# Editing a minibinder against a Fonsibacter heme oxygenase

The surface this binder covers is formed mainly by neighbouring helices of the biliverdin-producing heme oxygenase from Fonsibacter. A hydrophobic patch of phenylalanine, leucine, valine and proline is bordered by histidines, polar side chains and acidic residues. The binder, 63 residues long, lays its first helix across this surface, with its second helix alongside.

Target sequence: MTFFDRLTKETDADRKRFFNRKIVSTVLKEGASKKLYVQYLEQAYHHVRYTCPLLKHAIAKINEKHNPIVHVFEEYVEEETGHEEWILNDIAFMGGDKEKVRQGNGDYPVRSMISYMYNTIDTVSPQSLLGMVFVLEGTSVNIATESAEAIAKSLNINTKKGFSYLLSHGKLDISHLDFYKNLVNTIQDKTIQDQIIDTAKMIYYLWGNMFDEIYNKYHQLKEAA

Starting binder: QRPLTKNEQKIELFRQIMVVYKAKRKAEKELDALGGDDEALKAEIARLQAIYDELTRQANALN

All structures and outcomes here are computed, not measured: each change in binding is a prediction drawn from the variant's modelled interface.

At the start, the binder's Phe14 sits among the target's Pro68, Val72, Phe179, Asn182 and Leu183. Binder Asn7 hydrogen-bonds to the target near one end of the site, and binder Arg25 pairs with target Glu79 toward the other. Every edit is to the binder, and each trial builds on, and is compared with, the running best.

## Trial 1: p.Thr56Ala

Thr56, in the second helix, hydrogen-bonds to target Asn182. With alanine in its place, computed binding goes up, and the edit is kept.

Ala56 only grazes target Asp178 and Asn182. Binder Ile17 gains contact with target Phe179, while binder Tyr21 loses its hydrogen bond to target His176. A small, helix-favouring residue may let the binder settle more comfortably.

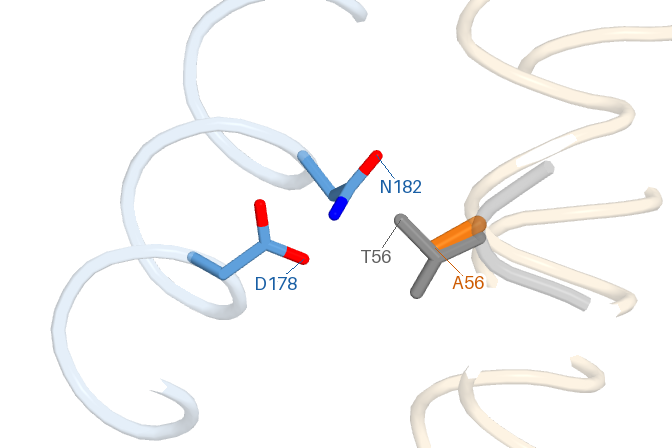
p.Thr56Ala beside target Asp178 and Asn182, with the old side chain gray, the new one orange and target residues blue. Throughout, dashed lines are the polar contacts of just the one model drawn; only those that persist from model to model count as bonds in the text.

## Trial 2: p.Lys22Glu, p.Glu28Lys, p.Asn63Gln

In the first helix, Lys22 brushes target Glu75 and Glu28 lies near the like-charged target Asp173. The terminal Asn63 touches target Thr2. Together the edits bring a large predicted loss and are dropped.

The variant has no reliable placement on the target. Glu22 might be repelled by the acidic surface, but no single edit can be blamed.

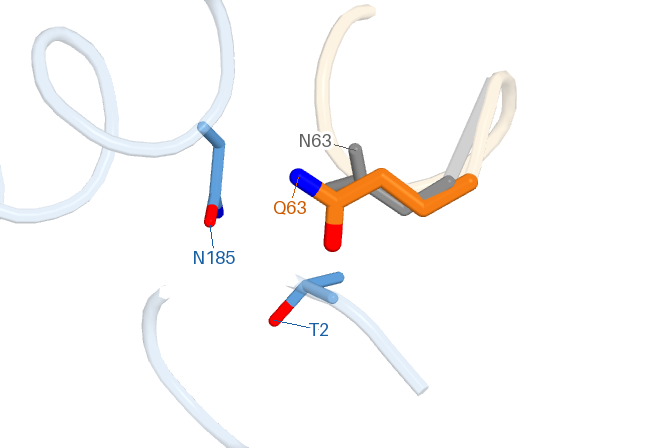
p.Asn63Gln near target Thr2 and Asn185, with the variant overlaid on the earlier design's pose.

## Trial 3: p.Lys24Tyr

Lys24, in the first helix, forms a salt bridge with target Asp173 and a hydrogen bond to target Ser175. The modelled interaction gets stronger with tyrosine, which joins the running best.

Tyr24 itself makes no consistent target contact. Instead, binder Asn7 bonds to the backbone of target Thr186, Tyr21 regains target His176, and Lys22 pairs with target Glu78. The benefit may be indirect.

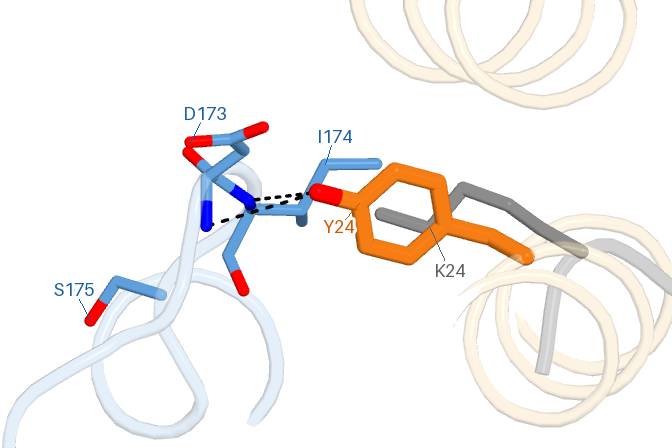
p.Lys24Tyr with target Asp173, Ile174 and Ser175.

## Trial 4: p.Arg15Phe, p.Met18Leu, p.Ala59Gln

Arg15 hydrogen-bonds to the backbone of target His66, and Met18 rests against target His71, Val72 and Phe179. Ala59, in the second helix, hardly reaches target Asn182. This combination is predicted to boost binding, and all three edits carry forward.

Phe15 lies against Pro68 and His71, Leu18 keeps His71 and Phe179, and Gln59 hydrogen-bonds to the Asn182 backbone. Wider hydrophobic coverage and a new polar link could both help, though their shares cannot be separated.

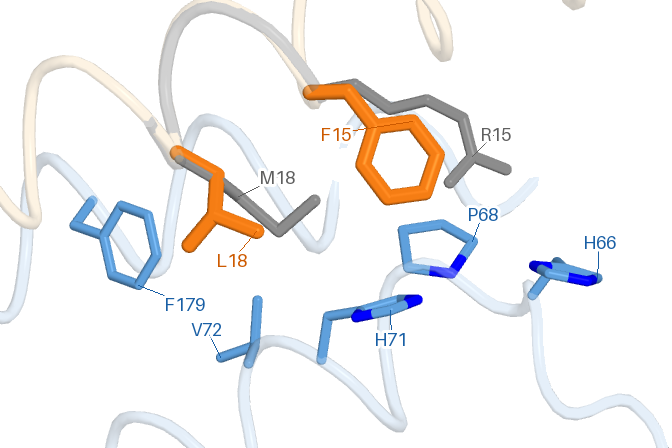
p.Met18Leu and p.Arg15Phe with target His66, Pro68, His71, Val72 and Phe179.

## Trial 5: p.Asp32Glu

Asp32, late in the first helix, has no lasting contact with the target. Lengthening it leaves computed binding about the same, so aspartate stays.

Glu32 finds no partner either, as might be expected for a conservative change at the margin.

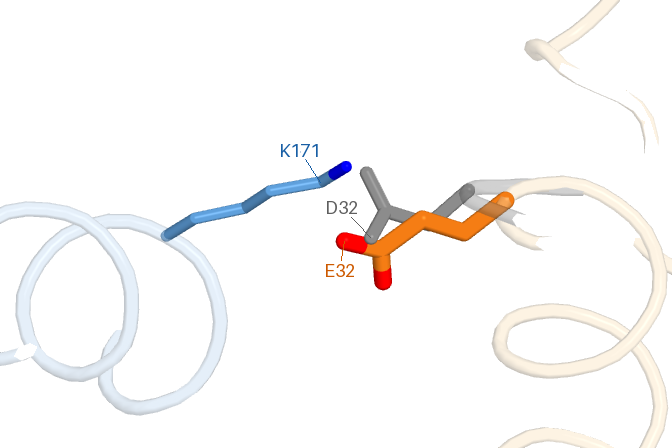
p.Asp32Glu near target Lys171.

## Trial 6: p.Leu18Phe

Leu18 sits against target His71 and Phe179. Phenylalanine makes little predicted difference and is not adopted.

The ring also reaches target Val72 and Glu75, but binder Tyr21 loses contact with Glu75 and binder Arg25 no longer rests against Glu79. The extra bulk seems to redistribute contact without improving it.

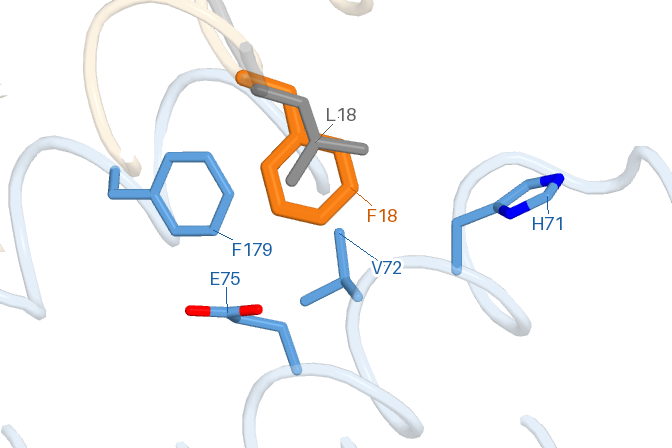
p.Leu18Phe among target His71, Val72, Glu75 and Phe179.

## Trial 7: p.Ile17Val, p.Leu18Gln, p.Ala56Leu

Ile17 touches target Phe179 and Asn182, Leu18 touches His71 and Phe179, and Ala56 skims Asn182. Computed binding goes down sharply, and the set is discarded.

No dependable pose emerges. A polar Gln18 may suit the hydrophobic patch poorly, and Leu56 may crowd a spot that favoured alanine, but neither is tested alone.

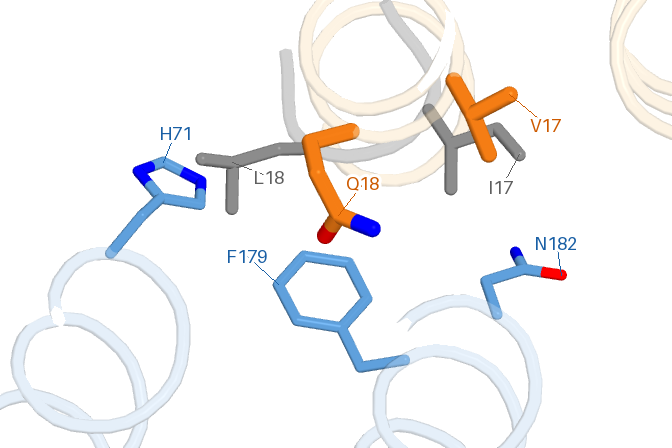
p.Leu18Gln and p.Ile17Val with target His71, Phe179 and Asn182.

## Trial 8: p.Ile11Leu, p.Leu18Asp, p.Tyr21Trp

Ile11 leans on target Thr186, and Leu18 on His71 and Phe179. Tyr21 contacts target Glu75 and Phe179 and hydrogen-bonds to His176. The modelled interaction gets much weaker, so the running best stands.

Again the binder's position is uncertain. Burying a charge against Phe179 should be costly, making Asp18 a suspect, although the bulky Trp21 could also contribute.

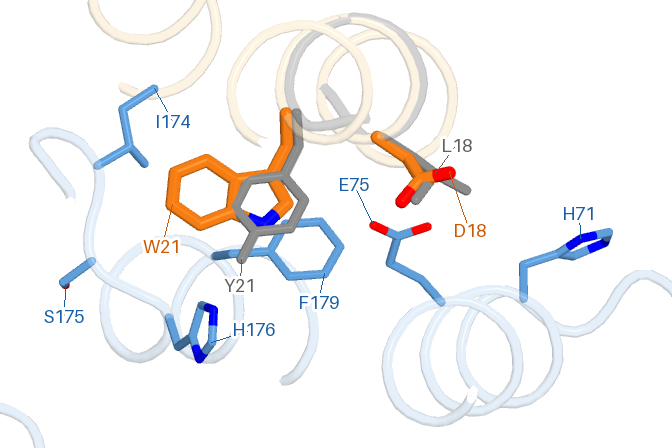
p.Tyr21Trp and p.Leu18Asp near target His71, Glu75, His176 and Phe179, with the variant overlaid on the earlier design's pose.

## Trial 9: p.Val19Pro, p.Tyr24Lys, p.Ala43Lys

Val19 in the first helix and Ala43 in the second have no regular target partners, while Tyr24 now rests on target Asp173. The result is a predicted gain, and this variant becomes the running best.

Lys24 hydrogen-bonds to target Ser175 again, and binder Asp32 gains a salt bridge with target Lys171. Pro19 and Lys43 make no stable target contact. Proline usually strains a helix and tyrosine beat lysine earlier, so the contacts do not readily explain this result.

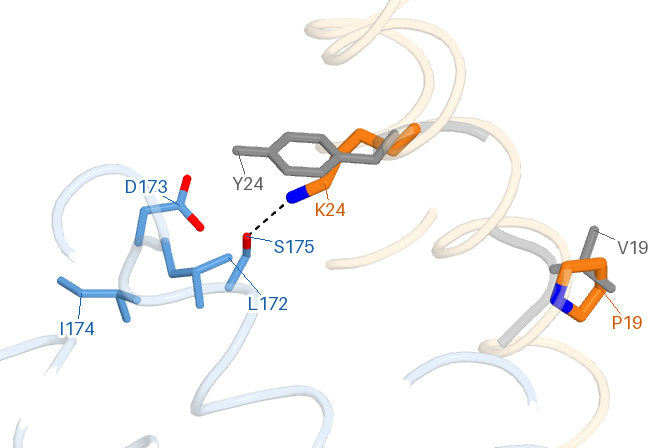
p.Tyr24Lys and p.Val19Pro with target Leu172, Asp173, Ile174 and Ser175.

## Trial 10: p.Lys24Gly

Lys24 hydrogen-bonds to target Ser175. Removing the side chain leaves predicted binding essentially level, and lysine is retained.

Gly24 just brushes target Ile174. Binder Tyr21 reaches Ile174 and Glu28 bonds to the target's Asp173 backbone, while the Asp32 salt bridge disappears. Contacts along this edge appear interchangeable.

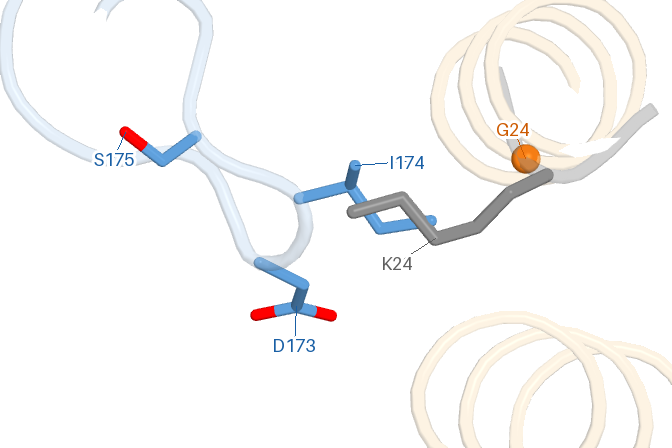
p.Lys24Gly beside target Asp173, Ile174 and Ser175.

## Trial 11: p.Phe14Val, p.Ile17Gln, p.Arg25Tyr

Phe14 fills the central patch, Ile17 touches target Asn182, and Arg25 forms its salt bridge with target Glu79. Computed binding hardly moves, and the edits are left behind.

Val14 keeps target Phe179 and Leu183 and adds Thr186, but gives up Pro68, Val72 and Asn182. Gln17 hydrogen-bonds to Asn182, Tyr25 lies against target Glu79 and Leu172, and binder Ile11 picks up Pro68. These contacts may offset the missing ring and salt bridge.

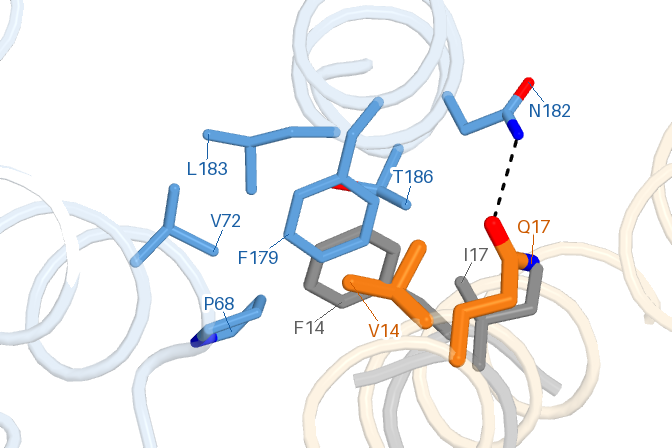
p.Phe14Val and p.Ile17Gln with target Pro68, Val72, Phe179, Asn182, Leu183 and Thr186.

## Trial 12: p.Lys10Trp, p.Phe15Ser, p.Tyr21Phe

Lys10 bonds to the backbone of target Asn185 and touches Thr186. Phe15 covers target Pro68 and His71, and Tyr21 meets Glu75, His176 and Phe179. The trio is predicted to diminish binding greatly and is not kept.

The binder shifts, with Trp10 occupying much of the patch that held Phe14. Ser15 loses the target, Phe21 touches Ser175 and Phe179, and binder Asn7 lets go of Thr186 and Gln188. A new ring at position 10 and a missing one at 15 may pull the helix out of register.

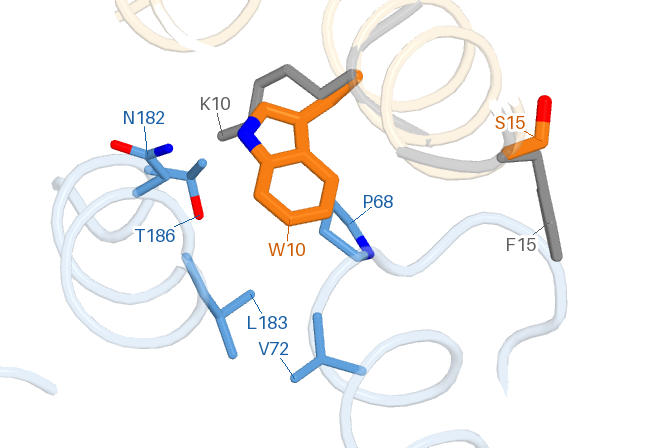
p.Lys10Trp and p.Phe15Ser with target Pro68, Val72, Asn182, Leu183 and Thr186, with the old binder overlaid on the new pose.

## Trial 13: p.Asn7Thr, p.Phe15Tyr, p.Tyr52Asn

Asn7 hydrogen-bonds to target Gln188 and the Thr186 backbone, and Phe15 covers Pro68 and His71. Tyr52, in the second helix, bonds to target Asn182 and the Phe179 backbone. A large predicted loss follows, leaving the running best in place.

Tyr15 keeps the ring's contacts and adds hydrogen bonds to His71 and the His66 backbone. However, Thr7 merely touches Gln188, and Asn52 retains only Asn182. The lost backbone bonds plausibly outweigh the additions.

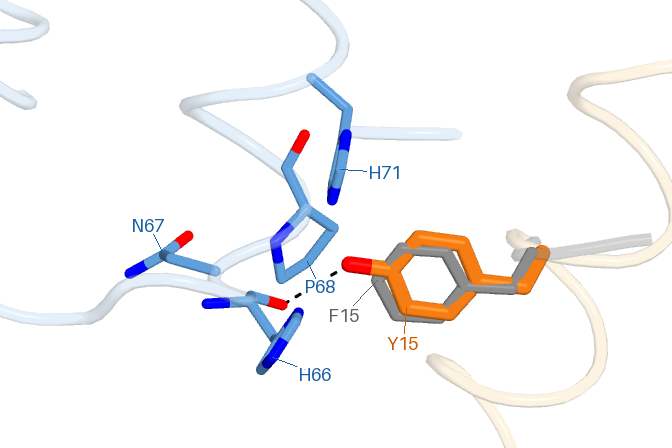
p.Phe15Tyr with target His66, Asn67, Pro68 and His71.

## Trial 14: p.Ile11Ser, p.Lys24Ile, p.Asn63Asp

Ile11 contacts target Thr186, Lys24 bonds to Ser175, and Asn63 touches Thr2. Here computed binding goes down steeply, and none of the edits is retained.

Asp63 still meets Thr2, but Ser11 and Ile24 make no persistent target contact. Binder Asn7 and Lys10 also lose their hydrogen bonds. Since position 24 tolerates glycine, a loosened start of the first helix seems the likelier cause.

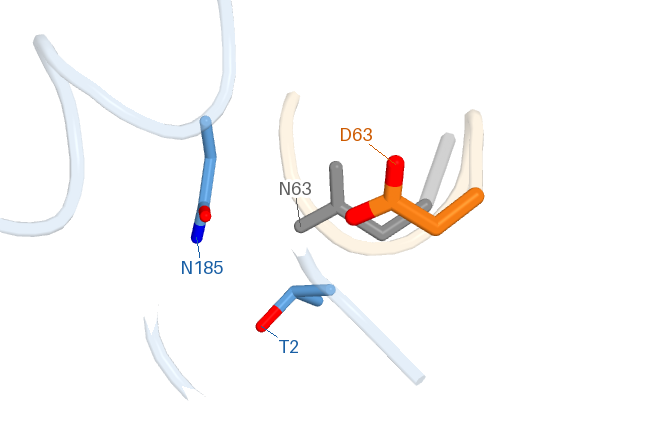
p.Asn63Asp near target Thr2 and Asn185.

## Trial 15: p.Gln59Phe

Gln59 hydrogen-bonds to both the backbone and side chain of target Asn182. With phenylalanine, the modelled interaction gets weaker, so glutamine stays.

Phe59 spreads over target Asn182, Asn185 and Thr186 without those bonds, and binder Ile17 loses contact with Asn182. A rigid, bulky ring probably fits this polar rim poorly.

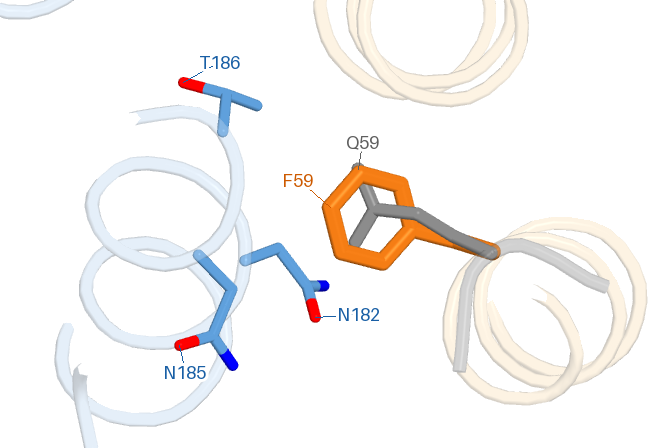
p.Gln59Phe against target Asn182, Asn185 and Thr186.

## Trial 16: p.Asp32Glu, p.Ala46Glu, p.Gln59Met

Asp32 now pairs with target Lys171, Ala46 in the second helix has no target partner, and Gln59 bonds to Asn182. The prediction is roughly unchanged, and the set is not taken up.

Neither glutamate holds a target contact. Met59 rests on Asn182, while binder Tyr52 gains a bond to target Asp178. Glutamine's hydrogen bonds thus look dispensable in this setting, perhaps because flexible methionine fits where phenylalanine does not.

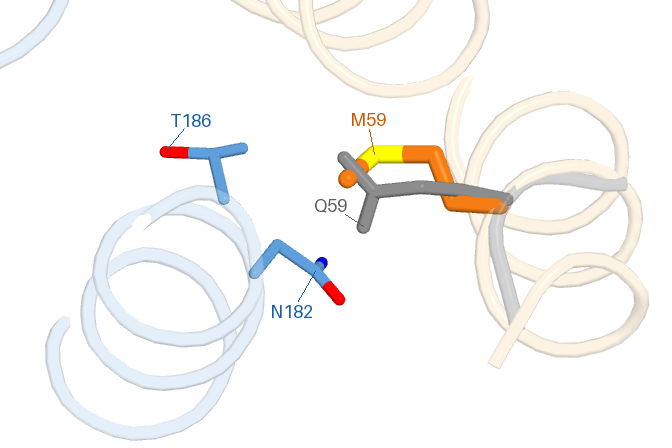
p.Gln59Met beside target Asn182 and Thr186.

## Trial 17: p.Tyr21Phe

Tyr21 lies against target Glu75, His176 and Phe179. Without its hydroxyl, computed binding holds about steady, and the running best keeps tyrosine.

Phe21 preserves those contacts and adds target Ser175. The ring appears to do the work, which suggests this edit alone does not account for the loss in trial 12.

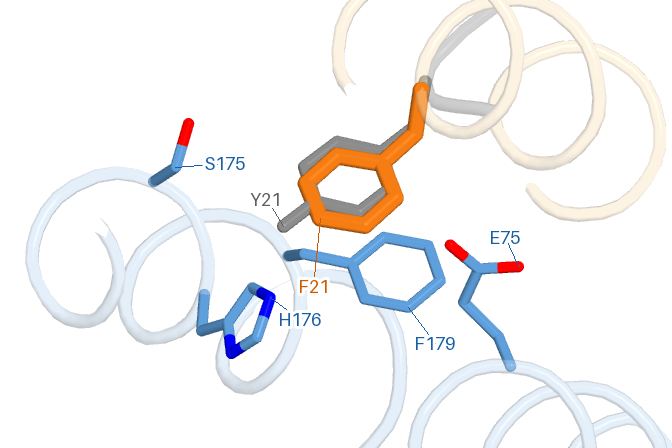
p.Tyr21Phe among target Glu75, Ser175, His176 and Phe179.

## Trial 18: p.Phe14Leu, p.Phe15Thr, p.Asn63His

Phe14 occupies the central patch, Phe15 covers target Pro68 and His71, and Asn63 touches Thr2. The modelled interaction gets far weaker, and the edits are set aside.

Leu14 gives up Pro68 and Val72 while reaching Thr186, Thr15 makes no reliable contact, and His63 adds target Asn185. Binder Asn7 and Lys10 lose their bonds to the target backbone. Trial 11 tolerated a smaller residue at 14 with Phe15 present, so removing both rings may be the problem.

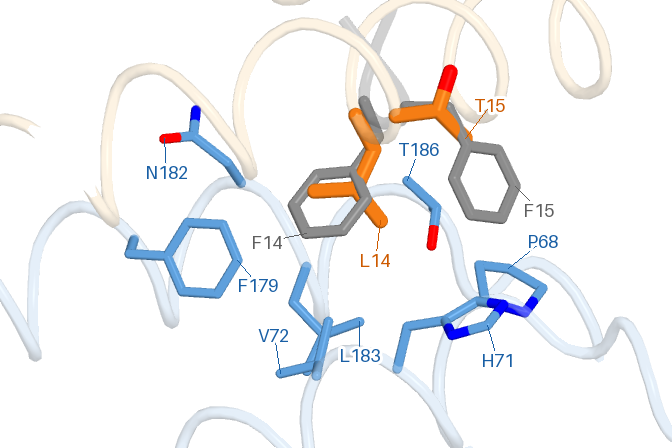
p.Phe14Leu and p.Phe15Thr with target Pro68, His71, Val72, Phe179, Asn182, Leu183 and Thr186.

## The final design

The overall best comes from trial 9. It carries p.Arg15Phe, p.Met18Leu, p.Val19Pro, p.Ala43Lys, p.Thr56Ala and p.Ala59Gln, with position 24 back at lysine. Its interface is modelled with confidence, and its predicted binding is far stronger than the starting design's.

Final binder: QRPLTKNEQKIELFFQILPVYKAKRKAEKELDALGGDDEALKKEIARLQAIYDELARQQNALN

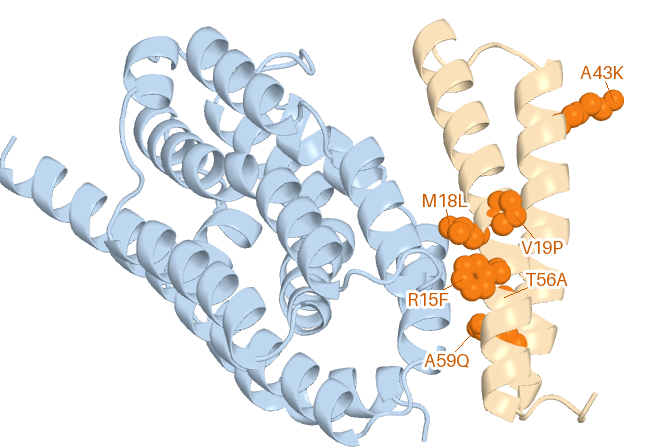
The whole final complex, with the target pale blue, the binder pale orange and side chains that differ from the start as orange spheres.

## What this target wants from a binder

The predictions favor hydrophobic coverage of target Pro68, His71, Val72, Phe179 and Leu183, supplied by binder positions 14, 15, 18 and 21. Phenylalanine suits 14 and 15, leucine or phenylalanine suits 18, and tyrosine or phenylalanine suits 21.

Around that core, they favor hydrogen bonds to the target backbone from binder Asn7, Lys10 and Tyr52, with Ile11 against target Thr186. Near target Asn182, alanine is preferred to threonine at binder position 56, and a flexible side chain such as glutamine suits 59. Positions 24 and 32 appear more forgiving.

The predictions argue against phenylalanine at 59. They also caution against polar or charged residues at 18, small polar ones at 11 or 15, tryptophan at 10, and shortening Asn7 or Tyr52, although these warnings come from combined edits whose individual effects remain unresolved.